The surface to be covered on this target, a restriction endonuclease from Pseudomonas, is the exposed edge of a β-sheet and a neighboring hydrophobic patch with a lysine at its rim. The binder is a 91-residue miniprotein. All structures and binding verdicts here are computed, and no experiment supports them.

Target sequence: MLSTFAKGDLFEEQVFQFLSREIGEGRFFCRPEHCRIFRKRRYYSRDREDDIVFDIAIEIFLPGQPKPSMIVLVECKNYAGTVPVGDIEEFGAKIRQVAGFNAKGIFVSASAFQSGTINIATNQGFGVIRYFPDEGFQWELARALLTCHRHC

Starting binder: MRLWRRRVGDAVVELMRNPQGRLYARARHRRDGRRIEVIRPLDPPRSDDDLEFEAELAMFLMLIAGAVSERSREELADELAEAAREALRRR

Co-folded model of the target and the binder:
Amino acid sequence: MLSTFAKGDLFEEQVFQFLSREIGEGRFFCRPEHCRIFRKRRYYSRDREDDIVFDIAIEIFLPGQPKPSMIVLVECKNYAGTVPVGDIEEFGAKIRQVAGFNAKGIFVSASAFQSGTINIATNQGFGVIRYFPDEGFQWELARALLTCHRHC
Amino acid sequence: MRLWRRRVGDAVVELMRNPQGRLYARARHRRDGRRIEVIRPLDPPRSDDDLEFEAELAMFLMLIAGAVSERSREELADELAEAAREALRRR
């Protein structure tokens, strides 16, 4: 049986493999040969005067340039319970502290967020991905189709 | 507040406004036996060459690529960008 720590590493690996596949199959906005993807990538923090670690990073290069023109920073949480708003605020702060790069953020959760979390993420300019159990997905889809037939 | 909604392939895609007036895109779809919700900021462009807006749109579309065909993503990109511009003009 996997420990809680091992389950978190497995979730991060699943996210890493998903992003790697999308890049490698050309579904990312940058060509695969101009992107590099990493786990546990470190970036210097001007405020900490030390490195900050992100679960996953995608580095995007312009041709012939040794330094990335953009980085995408990803944190993954596989909590059993609701993700606290403090984790979202911490992620925003980590992104803002990275020196020398045009940085974009994605916070990925296997569980629901506390109230107000989407508002915080959207106000701070980073995205979220939420995975949910699929017990109600087909039913929600059917309702969306019924709504779409009405002209409002 | 939902400003716009479309079904595209297996995804339901929406343009939303948060309580502070910021625009964001939301897509709900299914993959690998899980329901997935993708949310990205999508503030309207100030000009036709707003690279920040294009990058956010491209990232959003990449994250739903498995649920939406390449052709549908191109059409969705145009519709979503126009909806965001319309939201700006109405203010």

At the start, the binder's fourth strand pairs with the sheet edge, its Arg35, Glu37 and Ile39 making backbone hydrogen bonds to target Phe132, Arg130 and Val128. Its first helix lays Met59 on the hydrophobic patch, while Glu52 and Glu56 form salt bridges with target Lys104. Each mutant is made from the incumbent, the best binder so far.

## Positions 52, 55 and 65

Tyrosine in place of Glu52, tryptophan in place of Ala55 and threonine in place of Ala65, all in the first helix, are computed to be about neutral. Trp55 reaches target Phe29, Cys30, Ile60 and Met70, while Tyr52 trades the salt bridge to target Lys104 for a hydrogen bond to the backbone of target Gly125. Position 65 still touches target Arg27. Gains and losses may cancel, and the incumbent stays.

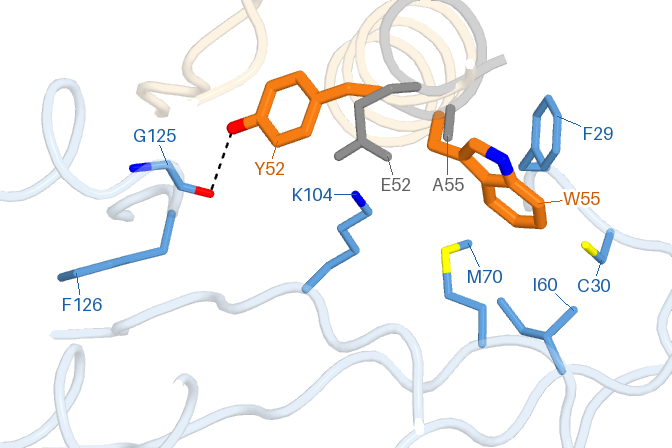
Tyr52 and Trp55 near target Phe29, Met70 and Gly125, with old side chains gray, new ones orange and target residues blue. These views use one predicted model apiece and draw its polar contacts as dashes; the text follows the consensus of the predictions, so the two can differ.

## Position 57

With tryptophan in place of Leu57, the mutant is far less likely to bind, by the model. This first-helix leucine has no steady target contact, and the mutant cannot be placed reliably, so contacts offer no explanation.

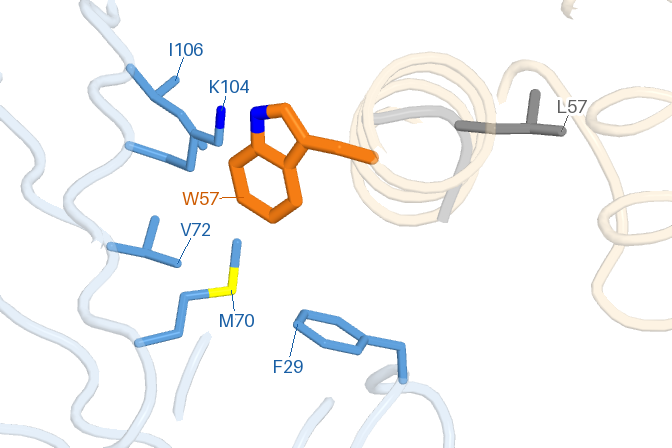
Tryptophan in place of Leu57, with target Phe29, Val72 and Lys104.

## Positions 5, 35 and 37

Isoleucine in place of Arg5, with leucine in place of both Arg35 and Glu37, is computed to be strongly unfavorable. No dependable complex emerges. Arg5, in the first strand, makes no steady contact, but leucine cannot keep the salt bridge from Glu37 to target Arg130, which is one possible cause.

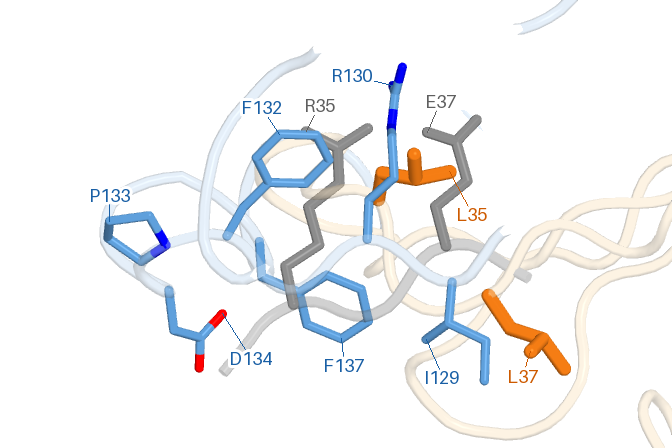
Leu35 and Leu37 overlaid on the incumbent's pose, by target Arg130 and Phe132.

## Position 56

Tyrosine in place of Glu56 makes binding less likely, by the model. The ring leans on target Phe29 and the salt bridge to target Lys104 goes. The binder shifts, and its Arg34 and Ile36 leave target Tyr131, suggesting that the new helix contact costs some strand packing.

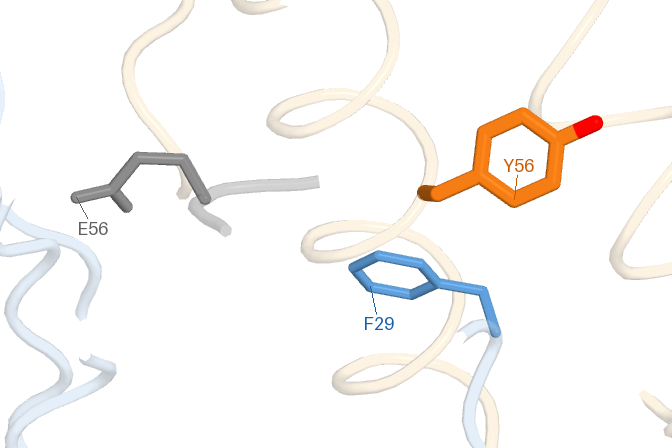
Tyrosine in place of Glu56 beside target Phe29, with the old binder overlaid on the new pose.

## Positions 40 and 57

Glutamine in place of Arg40 with tryptophan in place of Leu57 is computed to be favorable, and this mutant becomes the incumbent. The binder repositions, spreading Trp57 across target Phe28, Phe29, Val72, Lys104 and Ile106, a largely nonpolar surface suited to a broad ring. Binder Phe53 and Phe60 gain contacts, and Glu54 takes over the salt bridge to target Lys104.

Gln40, on the fourth strand, lacks the arginine's hydrogen bond to the backbone of target Gly105. Since Trp57 alone fares badly, removing the arginine plausibly permits the arrangement that the tryptophan needs.

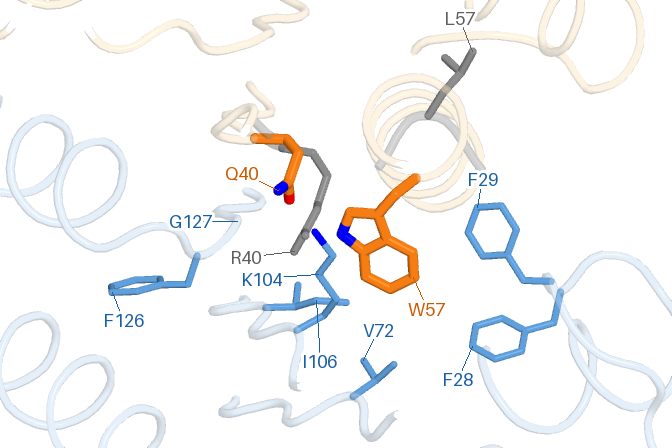
Gln40 and Trp57 with target Phe28, Phe29, Val72, Ile106 and Gly127.

## Positions 31 and 54

Asparagine in place of Arg31 and serine in place of Glu54 leave the mutant much less likely to bind, by the model. Position 31, in the third strand, has no steady contact before or after. Ser54 reduces the salt bridge with target Lys104 to a hydrogen bond. That may matter, although binder Asp50 picks up the lysine as the pose moves.

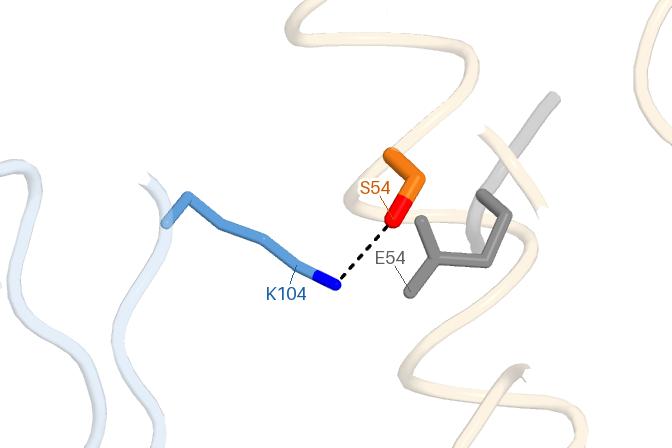
Serine in place of Glu54, next to target Lys104.

## Position 65

Proline in place of Ala65 is computed to be unfavorable. The alanine grazes target Ile129 and Tyr131, whereas the proline holds no contact and the binder shifts. Lacking an amide hydrogen, proline may distort this end of the first helix.

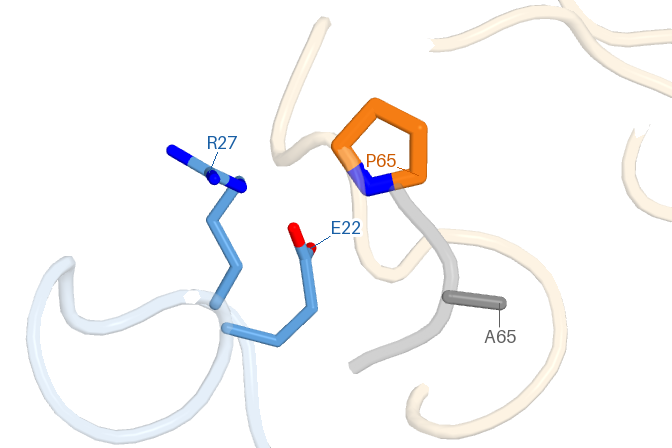
Proline in place of Ala65 near target Glu22 and Arg27, with the old binder overlaid on the new pose.

## Position 18

By the model, phenylalanine in place of Asn18 makes binding less likely. From the second strand, the asparagine hydrogen-bonds to Thr122 and Asn123 on a target helix. The ring rests against the threonine but can make neither bond, so this spot appears to prefer a polar partner.

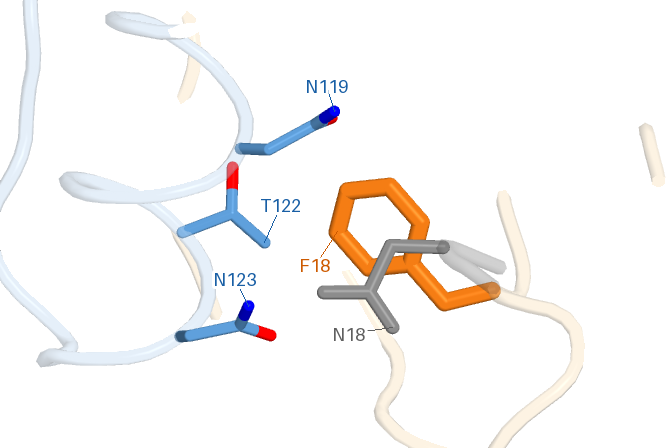
Phenylalanine in place of Asn18, with target Asn119, Thr122 and Asn123.

## Positions 18 and 65

Isoleucine in place of Asn18 with glutamate in place of Ala65 is computed to be highly unfavorable. The model finds no convincing complex. Isoleucine cannot make the asparagine's hydrogen bonds, and glutamate would bring charge near target Ile129; either could be responsible.

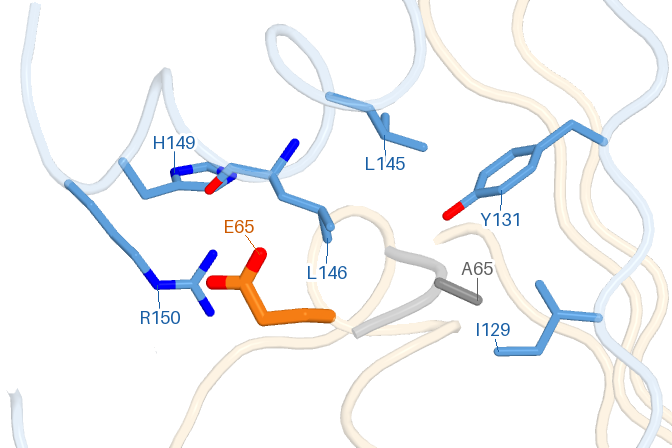
Glutamate in place of Ala65, overlaid on the incumbent's pose by target Ile129 and Tyr131.

## Position 35

Tyrosine in place of Arg35 leaves predicted binding about as likely as before, and is not kept. The backbone hydrogen bond to target Phe132 survives, though packing on that residue goes. The main chain seems to do most of the work here.

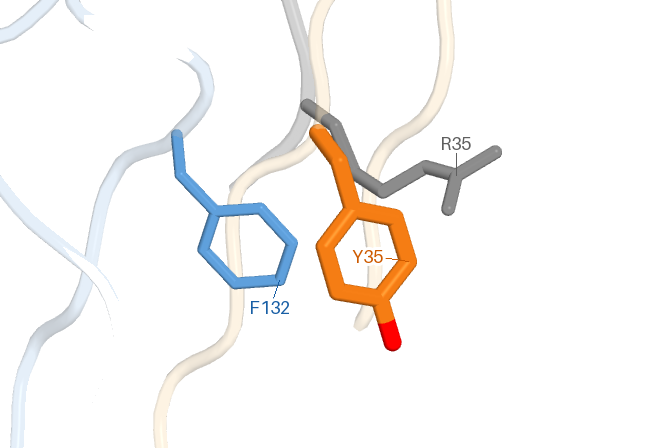
Tyrosine in place of Arg35, beside target Phe132.

## Positions 57 and 70

Arginine in place of Trp57 and tryptophan in place of Glu70 are together computed to be unfavorable. Arg57 keeps none of the ring's contacts, and the shifted binder loses its backbone bond to target Phe132. Trp70, in the second helix, reaches target Arg27, apparently too little to replace the lost hydrophobic packing.

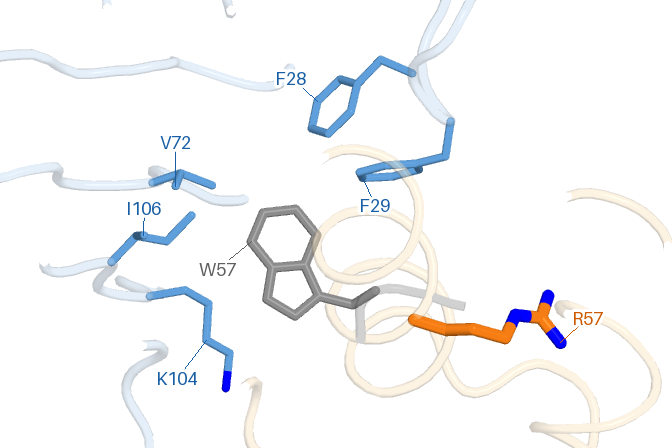
Arginine in place of Trp57, with target Phe28, Phe29, Val72 and Ile106.

## Positions 36, 54 and 61

A mutant with valine in place of Ile36, isoleucine in place of Glu54 and serine in place of Leu61 is far less likely to bind, by the model. Its placement is uncertain. The original residues meet target Tyr131, Lys104 and Ile106 respectively, so nonpolar packing and a salt bridge are put at risk together, and blame cannot be assigned.

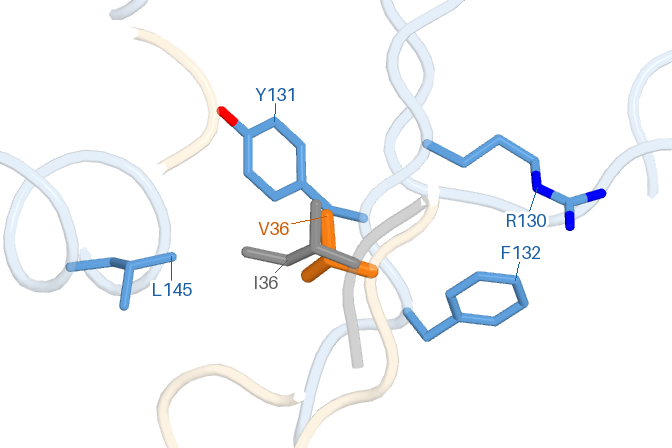
Valine in place of Ile36, overlaid on the incumbent's pose near target Tyr131.

## Positions 40 and 56

Glutamate in place of Gln40 with aspartate in place of Glu56 is computed to be unfavorable. Where Gln40 only brushes target Gly127, Glu40 forms a salt bridge with target Lys104; position 56 remains out of contact. The accompanying shift, or aspartate's poor helix propensity, may outweigh the added charge pair.

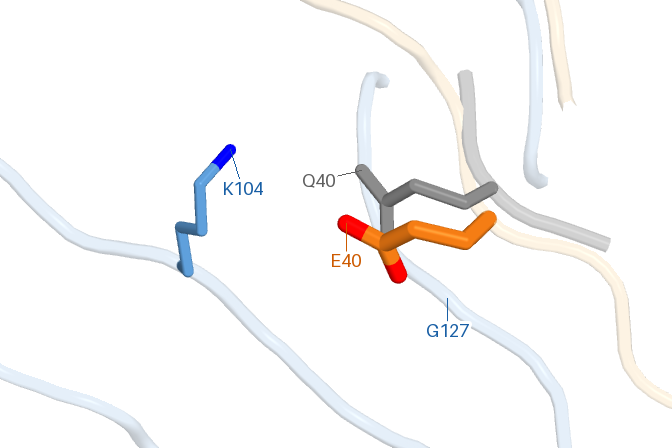
Glutamate in place of Gln40, with target Lys104 and Gly127.

## Positions 24, 36 and 41

Glutamine in place of Tyr24, valine in place of Ile36 and aspartate in place of Pro41 make binding much less likely, by the model. No trustworthy pose results. In the incumbent, Tyr24 and Pro41 both lie against target Thr122, and the proline also covers target Gly125 and Phe126. Polar replacements may spoil that fit, though the shorter Val36 could contribute.

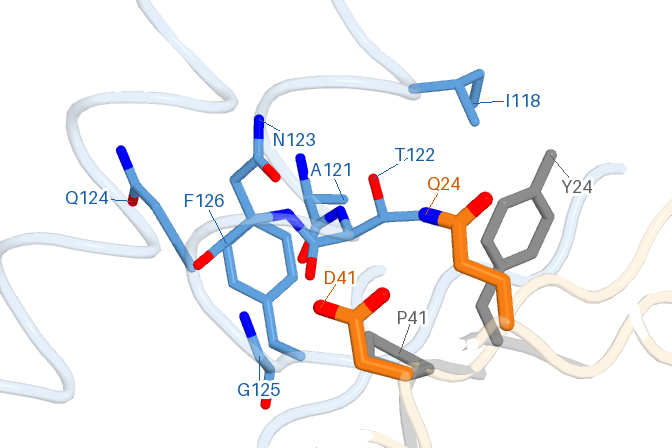
Gln24 and Asp41 overlaid on the incumbent's pose, by target Thr122, Gly125 and Phe126.

## Position 59

Isoleucine in place of Met59 is computed to be strongly favorable, giving a new incumbent. In the current pose neither residue steadily touches the target, and binder Trp57 even loses target Ile106. Contacts do not explain the gain; perhaps isoleucine seats the first helix better within the binder.

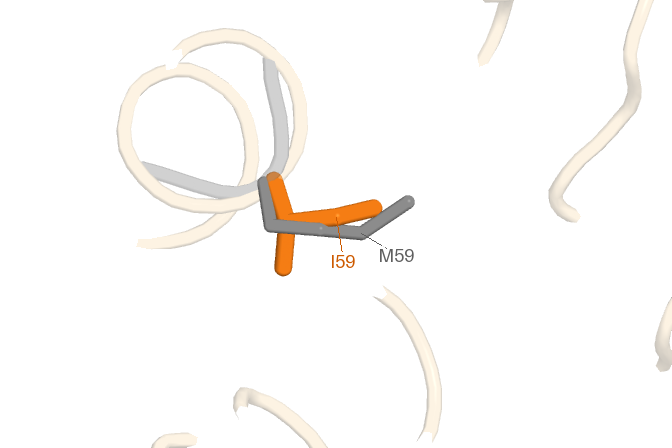
Isoleucine in place of Met59, with no target residue near enough to draw.

## Positions 53, 60 and 65

With leucine in place of Phe53, histidine in place of Phe60 and serine in place of Ala65, binding is far less likely, by the model. The complex cannot be modelled with confidence. The incumbent's Phe53 covers target Met70, its Phe60 meets target Phe28 and Phe29, and its Ala65 sits against target Ile129. A less hydrophobic helix face probably suits these partners poorly.

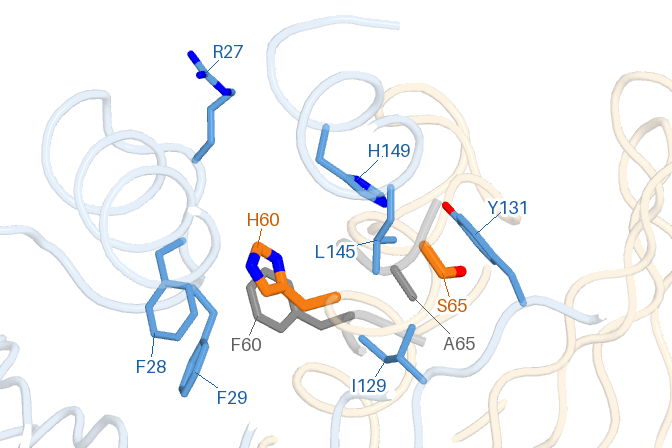
His60 and Ser65 with target Phe28, Phe29, Ile129 and Tyr131.

## Positions 63, 68 and 71

Valine in place of Leu63, isoleucine in place of Val68 and glutamate in place of Arg71 are computed to be favorable, and all are carried forward. They lie in the first helix, the following loop and the second helix. Leu63 skims target Leu146, but none of the replacements makes steady contact. The binder shifts, its Ile64 gaining target Glu22 and its Glu37 losing the salt bridge to target Arg130. The benefit looks indirect and cannot be credited to one mutation.

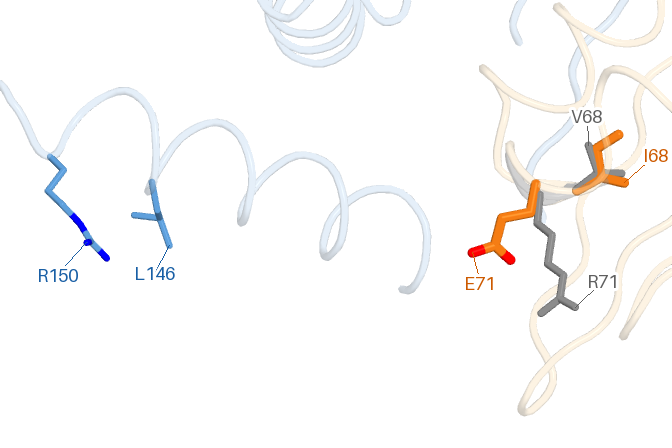
Ile68 and Glu71 with target Leu146 and Arg150.

## Position 37

Proline in place of Glu37 is computed to be very unfavorable. A backbone hydrogen bond to target Arg130 persists, but the pose changes: binder Arg35 loses its backbone bond to target Phe132, and binder Ile36 leaves target Tyr131. Proline's constrained backbone probably disrupts the neighboring strand pairing.

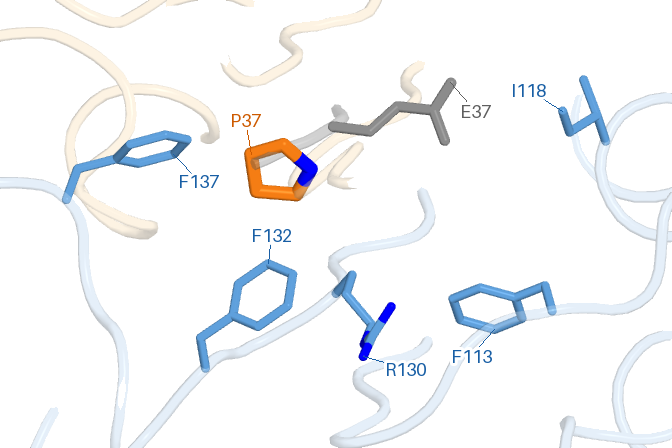
Proline in place of Glu37, with target Arg130 and Phe132.

## What the target wants

The overall best design carries Gln40, Trp57, Ile59, Val63, Ile68 and Glu71. By the model, it is far more likely to bind than the start, and its interface is predicted with confidence.

Final binder: MRLWRRRVGDAVVELMRNPQGRLYARARHRRDGRRIEVIQPLDPPRSDDDLEFEAEWAIFLMVIAGAISEESREELADELAEAAREALRRR

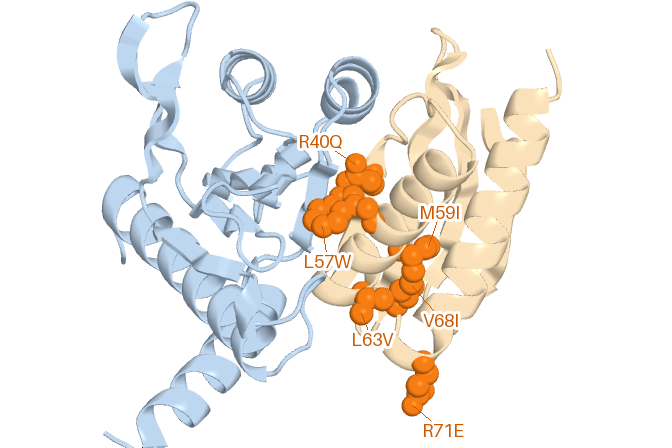
The final complex, with the target pale blue, the binder pale orange and side chains that differ from the start as orange spheres.

The predictions favor a regular binder strand at positions 35 to 39, paired with target Val128, Arg130 and Phe132. Position 35 accepts arginine or tyrosine, while nonpolar Ile36, Val38, Ile39 and Pro41 supply packing. Nearby, binder position 18 does best with a hydrogen-bonding side chain for target Thr122 and Asn123.

They also favor a hydrophobic helix face: aromatic Phe53, Trp57 and Phe60 over target Phe28, Phe29, Met70 and Val72, then Leu61 and a small Ala65 against target Ile129. Trp57 is favored alongside Gln40, but not Arg40. Acidic binder residues at 43 and 54 answer target Lys104, and positions outside the interface, notably 59, can matter greatly.

The predictions argue against proline at 37 or 65, nonpolar residues at 18, and polar or charged replacements on the hydrophobic face. An added contact that moves the whole binder is no guarantee of better predicted binding.